Editing a nanobody against a mosquito CARD domain

The binder covers a largely helical surface of a CARD domain-containing protein from Culicinae mosquitoes, where hydrophobic side chains lie among charged and polar ones. It is a nanobody of 120 residues, and both chains are numbered sequentially.

Target sequence: MADEVEEVYALLSRHRLTIIRELDQTNLIQILVKNSVINVEDEEQINSEVELEKRCDQLIEVVAKDGFEKFKQFCYAIETECSQLISDLINDKLSQSNEDSKEDTTALITDDYSMENGRTA

Starting nanobody: QVQLQESGGGLVQAGGSLRLSCAASGSISSFDYMGWYRQAPGKQRELLASISSRGNTNYADSVKDRFTISRDNAKNTVYLQINSLKPEDTAVYYCNSLQFGSSDGFQFYWGQGTQVTVSS

The two are predicted to dock like this:
């Protein structure tokens, strides 16, 4: 959905400097291709940019465009070789959750309320 | 209805060890990441360790030689072994979980916390 694309894009953009370092210091793009997070066309698009900052912008766009499912694949692909980036991303989201959920942390609200309409009062 | 409950905290002498447990009311294999954080009074909550649904672990540099995260899917429990404790490790320790939702974004669950106090 468009909202999830914006959320992933914003999250990745907040960690642009870490992504640039990983592009420079690891085989980040190759890792993503190997794990089928991005395809060969995406790889070519990203690598057509000479500047690391522009490669980073392209990578963020490619990962964010398919929303949370692609972002999940991205995280799993990099979790062993780009561990600092994974830590930064997870910590960012959890810090935002803490701010957003200050009213109640006992609410494991994701339990099924019977959205199947199976209950009567 | 997923709830996380920490246990295993307490008072311990410096140099000692504790094993913290985080029991979940549902299957932990459905969470993409589970982790341990701590928060000392007046400080920000800091990530100590995380473990993915695939078993891959990550640690903060400050604790990587002393802390070990592990999981037991059959017991729906994640553990944090904390060794060589120092007074600076005194804090409330929280477990949490993260699941990537298909429609609601990221879903987070936090436990209530367990106090760890390290005396010199």

Every structure here, and every gain, loss or tie in binding, is computed rather than measured. Each design edits the parent sequence, meaning the best one so far. Edits always refer to binder residues.

Problem: Binder N58, in CDR2, only grazes target S83, I86 and S87. What does N58L do?

Solution: It is predicted to strengthen binding and enters the parent sequence. The binder repositions, with leucine resting against target I86 and S87. A nonpolar side chain probably suits the isoleucine better than an amide does.

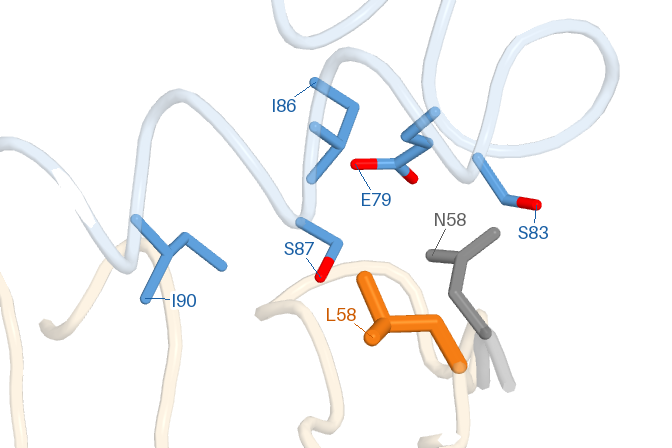
N58L beside target S83, I86 and S87, with the old side chain gray, the new one orange and the target's residues blue. In every panel, a dashed line is a polar contact in that particular model; the description keeps to bonds found in a majority of the models.

Problem: Binder S50 in CDR2 brushes target I90, and binder F100 in CDR3 lies against target F71. How does S50I/F100I fare?

Solution: The pair is expected to enhance affinity, and both edits are kept. In an altered pose, binder I100 meets target F71, K72 and C75, while binder I50 lightly touches target I86 and I90. Binder F106 also gains target L89 and I90. Better nonpolar packing may explain the result, though neither edit can be credited alone.

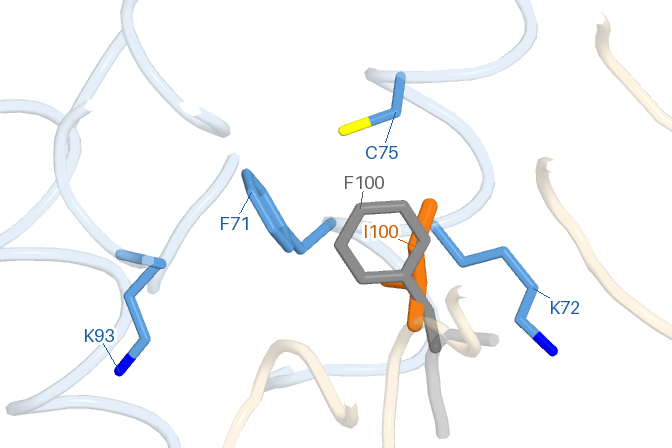
F100I with target F71, K72, C75 and K93.

Problem: Binder S102, in CDR3, makes only glancing contact with target F68. What follows from S102R?

Solution: Predicted binding is essentially unchanged, so the parent sequence stays. Arginine is just as marginal at target F68, which suggests that this position faces mostly solvent.

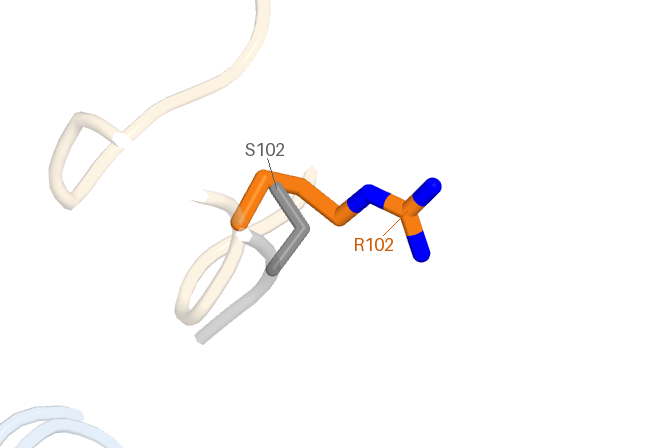
S102R, with no target residue near enough to be drawn.

Problem: Binder F108, in CDR3, leans on target K93 and L94. What is the effect of F108A?

Solution: This design is predicted to bind more tightly and becomes the parent sequence. Alanine retains target L94 as the binder resettles. Binder D32 and Y33 gain packing across target K72, C75 and Y76, although binder I100 and F106 give some up. Removing the ring may let CDR1 seat more closely.

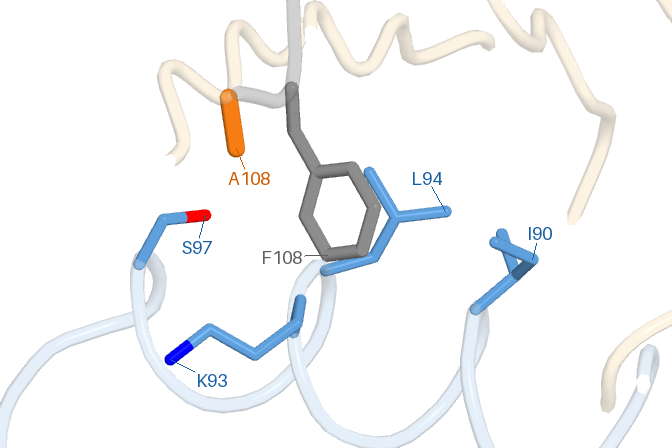
F108A with target I90, K93, L94 and S97.

Problem: Binder Y33 in CDR1 contacts target C75, Y76, I86 and I90 and hydrogen-bonds to E79. Binder F106 in CDR3 touches target E7, L11, F68, F71 and K93. What comes of Y33R/F106W?

Solution: It is expected to be a much weaker binder and is dropped. Arginine forms a salt bridge with target E79 but leaves I86 and I90, while tryptophan moves toward target L89 and I90. In the changed pose, binder D32 loses its salt bridge to target K72. The new ion pair probably cannot repay these losses, but the blame cannot be divided between the edits.

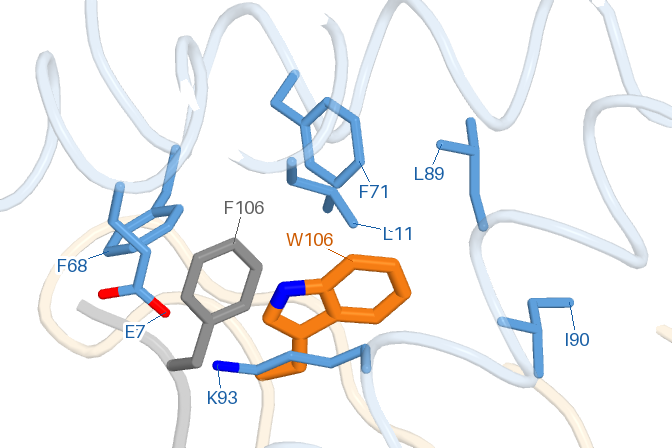
F106W among target E7, L11, F68, F71, L89, I90 and K93.

Problem: Binder N56 in CDR2 hydrogen-bonds to target E79 and touches T80. Binder I100 sits against target F71 and K72, with a backbone hydrogen bond to K72. How does N56Y/I100E compare?

Solution: The pair is predicted to weaken binding greatly and is not kept. Tyrosine reaches target I86 but gives up the hydrogen bond to E79. Glutamate pairs with target K72 yet lies near the like-charged E69, and binder D32 loses its bonds to target K72 and Y76. A charge on this partly hydrophobic patch is a plausible cause, though it is not tested alone.

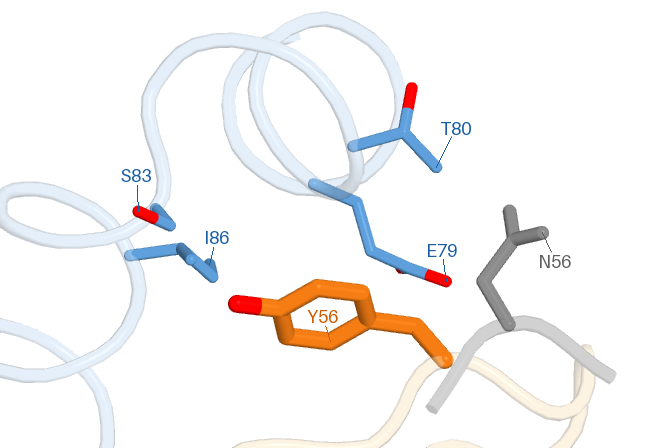
N56Y with target E79, T80, S83 and I86.

Problem: Binder S52, in CDR2, hydrogen-bonds to target E79. What happens with S52K?

Solution: The edit is expected to hurt, so serine stays. Lysine bonds to the backbone of target E79, and binder R54 gains a salt bridge to that glutamate. However, binder S53 and N56 lose their hydrogen bonds to target Y76 and E79, respectively. The long side chain seems to disturb a network that serine fits into.

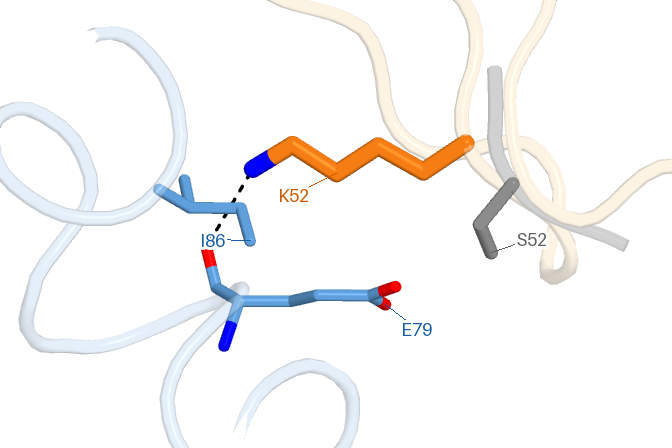
S52K with target E79 and I86.

Problem: Binder I100 contacts target F71 and K72, and its CDR3 neighbour G101 skims target F68. What does I100V/G101L do?

Solution: This design is predicted to bind more weakly and is set aside. Valine keeps the same partners, leucine hardly engages target F68, and binder Y33 loses its packing against target Y76. These small differences do not clearly explain the result.

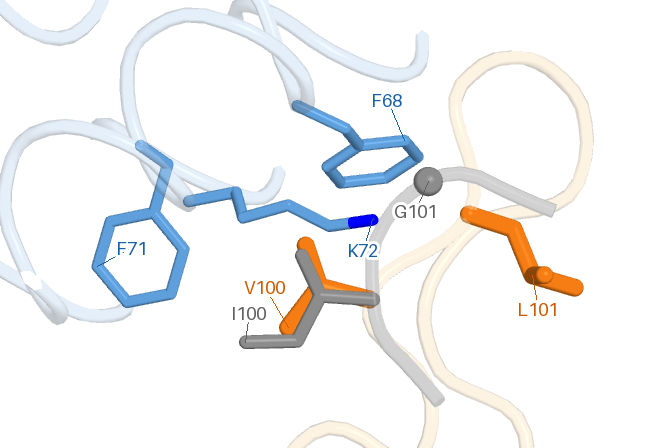
I100V/G101L near target F68, F71 and K72, with the old binder superposed on the new pose.

Problem: Binder M34 in CDR1 has no lasting contact with the target, while binder L98 in CDR3 rests on target I90 and K93. What is the result of M34Q/L98V?

Solution: The pair is expected to help, and both edits join the parent sequence. Valine lies against target I90 and L94, and glutamine stays off the interface. Binder I100 gains target F68, and binder F106 adds a backbone hydrogen bond to target K93. The shorter valine may let CDR3 settle closer, though an indirect effect of glutamine is also possible.

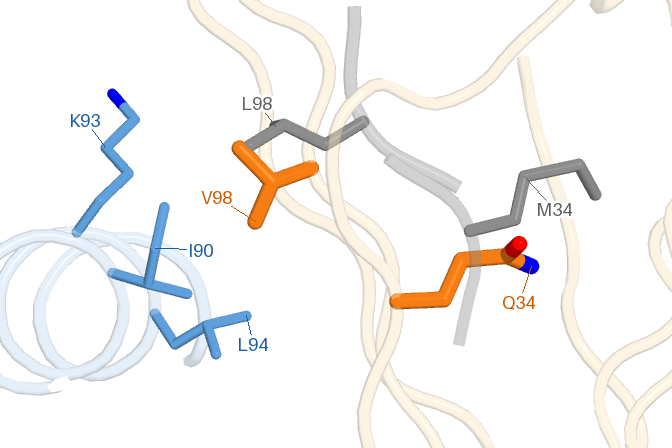
M34Q/L98V, shown with target I90, K93 and L94.

Problem: Binder N56 hydrogen-bonds to target E79, and binder F106 contacts target L11, F68, F71 and K93. How does N56D/F106K fare?

Solution: It is expected to reduce affinity and is discarded. Aspartate puts a negative charge beside target E79, while lysine leaves the hydrophobic patch and only brushes target D100 and E103. The binder moves, and its Y33 loses target C75. Charge repulsion is a likely contributor, but the edits are not separated.

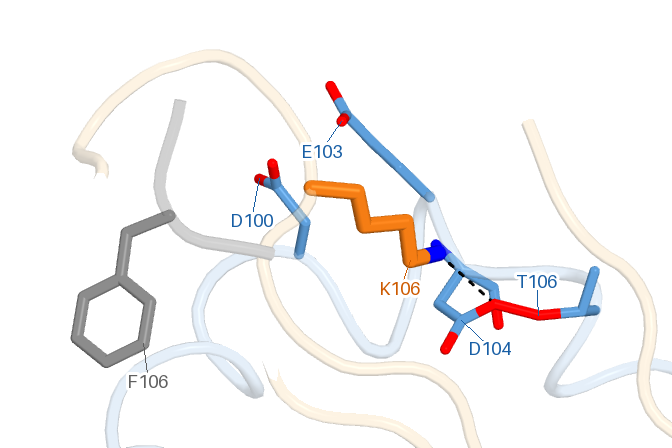
F106K near target D100, E103, D104 and T106, with the old binder superposed on the new pose.

Problem: Binder G101 has only a faint contact with target F68. What is the effect of G101K?

Solution: It is predicted to bind far more weakly, and the parent sequence stands. Lysine gains no firm contact. The pose changes, with binder V98 losing target I90 and framework W110 losing its hold on target N98 and the backbone of L94. The local contacts do not show why the effect spreads so far.

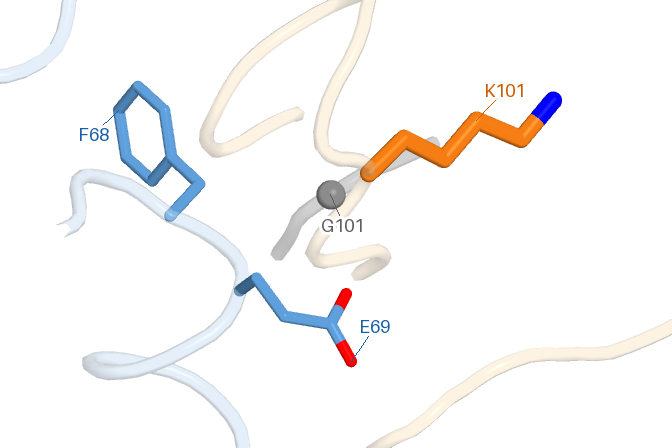
G101K with target F68 and E69.

Problem: Binder F106 lies against target L11, F68, F71 and K93, with a backbone hydrogen bond to K93. What happens with F106Q?

Solution: Affinity is expected to stay about level, and the edit is not adopted. Glutamine moves to target S97 as the binder rearranges. Binder S103 picks up target F68, and binder I100 replaces V98 on target I90. CDR3 can apparently compensate for the missing ring, so its loss alone may not explain the earlier paired edits at this position.

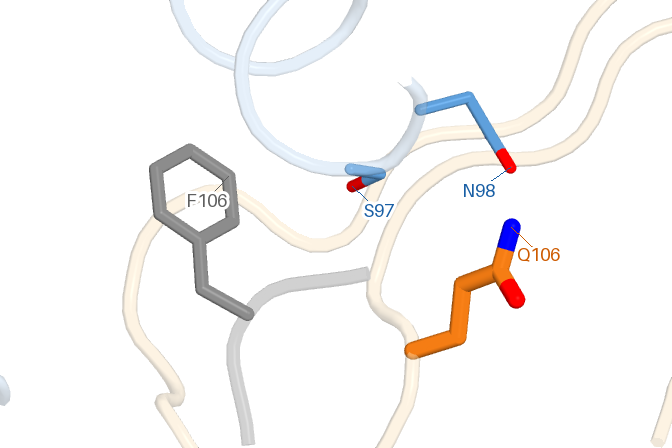
F106Q with target S97 and N98, with the old binder superposed on the new pose.

Problem: In CDR2, binder S53 hydrogen-bonds to target Y76, and binder N56 does so to target E79. What comes of S53G/N56F?

Solution: Little change in binding is predicted, so the parent sequence is retained. Both hydrogen bonds go, but in an adjusted pose phenylalanine spreads over target E79, T80, S83 and I86. The added packing may offset the lost bonds. This tolerance of a ring also points to I100E as the likelier problem in N56Y/I100E.

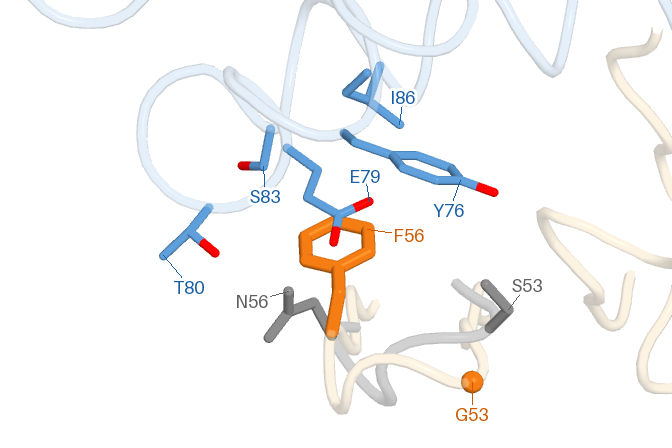
S53G/N56F with target Y76, E79, T80, S83 and I86.

Problem: Binder I100 touches target F68, F71, K72 and C75, with a backbone hydrogen bond to K72, and binder G101 grazes target F68. How does I100W/G101K compare?

Solution: It is expected to be a weaker binder and is not carried forward. Tryptophan reaches target K93 but loses F68 and the backbone bond, while lysine remains peripheral. The binder shifts, and its V98 leaves target I90. Since G101K alone is predicted to hurt even more, tryptophan need not be at fault.

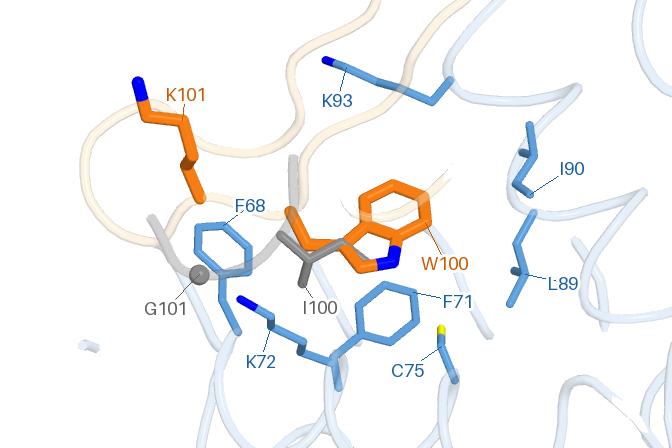
I100W/G101K among target F68, F71, K72, C75, L89, I90 and K93.

Problem: Binder V98 nestles against target I90 and L94. What does V98Y do?

Solution: The edit is predicted to weaken binding sharply, so valine stays. Tyrosine finds no stable contact, and the displaced binder loses packing between its Y37 and target N91 and between its N96 and target L94. A site that accepts leucine or valine probably lacks room for this ring.

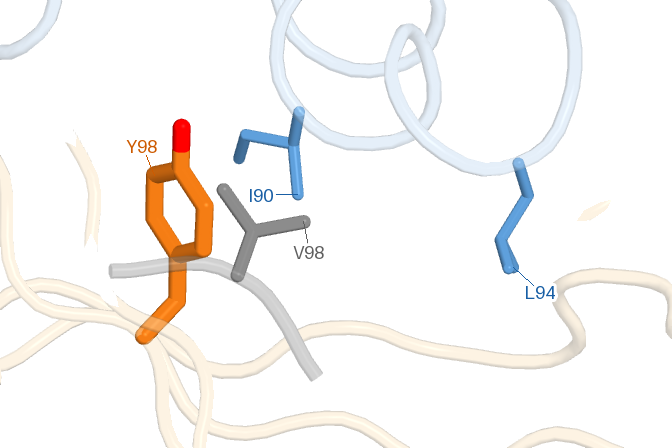
V98Y with target I90 and L94.

Problem: Binder G101 sits at the fringe of target F68. What follows from G101E?

Solution: It is expected to neither help nor hurt appreciably, and glycine is kept. Glutamate lies against target F68 and E69, despite sharing the charge of E69, while binder I100 loses its backbone bond to target K72. The gains and losses may cancel, and glycine appears not to be strictly required.

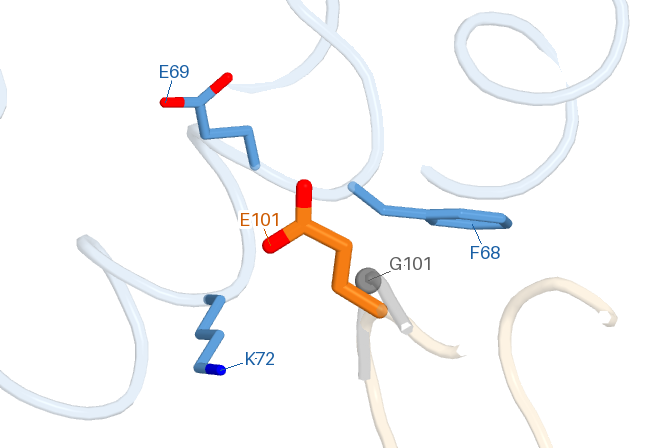
G101E with target F68, E69 and K72.

Problem: Binder S52 hydrogen-bonds to target E79, and binder L58 rests on target S83 and I86. What is the result of S52K/L58I?

Solution: The pair is expected to reduce affinity greatly and is dropped. Lysine again bonds to the backbone of target E79, and isoleucine keeps target S83 but loses I86. As the binder moves, its Y33 comes away from target C75 and Y76. Lysine alone is already predicted to hurt, and poorer packing at position 58 may add to that.

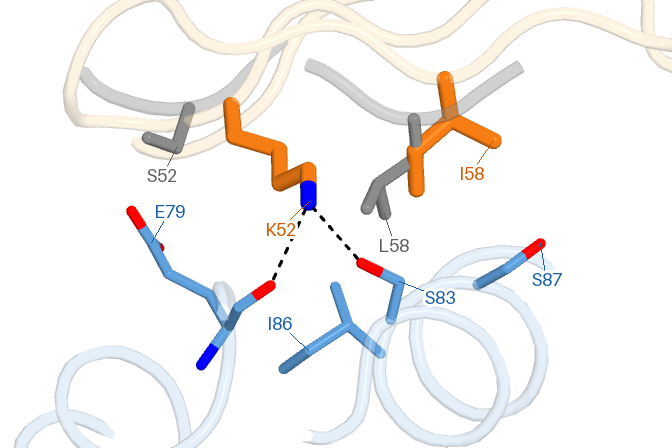
S52K/L58I with target E79, S83, I86 and S87.

The best design overall carries M34Q/S50I/N58L/L98V/F100I/F108A. It is predicted to bind far more tightly than the starting nanobody, and its interface is modelled with confidence.

Final nanobody: QVQLQESGGGLVQAGGSLRLSCAASGSISSFDYQGWYRQAPGKQRELLAIISSRGNTLYADSVKDRFTISRDNAKNTVYLQINSLKPEDTAVYYCNSVQIGSSDGFQAYWGQGTQVTVSS

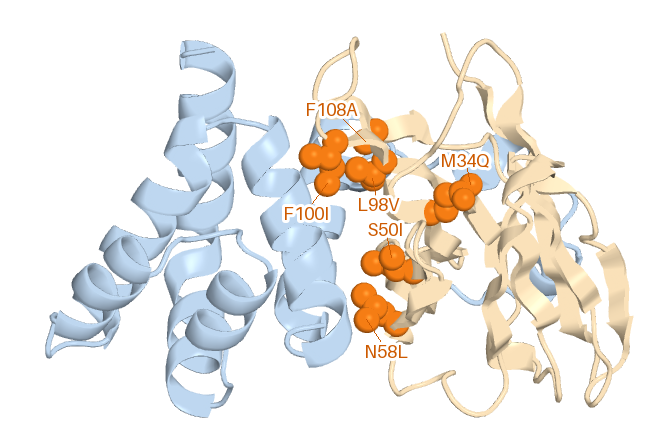
The final complex, with the target pale blue, the binder pale orange and the side chains that differ from the start as orange spheres.

The predictions favor modest nonpolar side chains along the target's hydrophobic surface: binder L58 at target I86, I50 at I90, V98 at I90 and L94, and I100 at F68, F71 and C75. A small residue is favored at binder 108, with framework Y37 and W110 also covering target L94. Of the retained edits, only N58L and F108A have support from being tested alone.

On the polar side, the best model keeps binder D32 paired with target K72, and binder Y33 spanning target C75, Y76, I86 and I90. Binder Y33, S52 and N56 surround target E79 with neutral hydrogen-bonding groups. Binder positions 102 and 106 tolerate some change, as do 53 and 56 when edited together.

The predictions argue most directly against tyrosine at binder 98 and lysine at 52 or 101. With less certainty, because the edits come in pairs, they also disfavor arginine at 33 and acidic residues at 56 or 100, which would sit near target E79 or E69.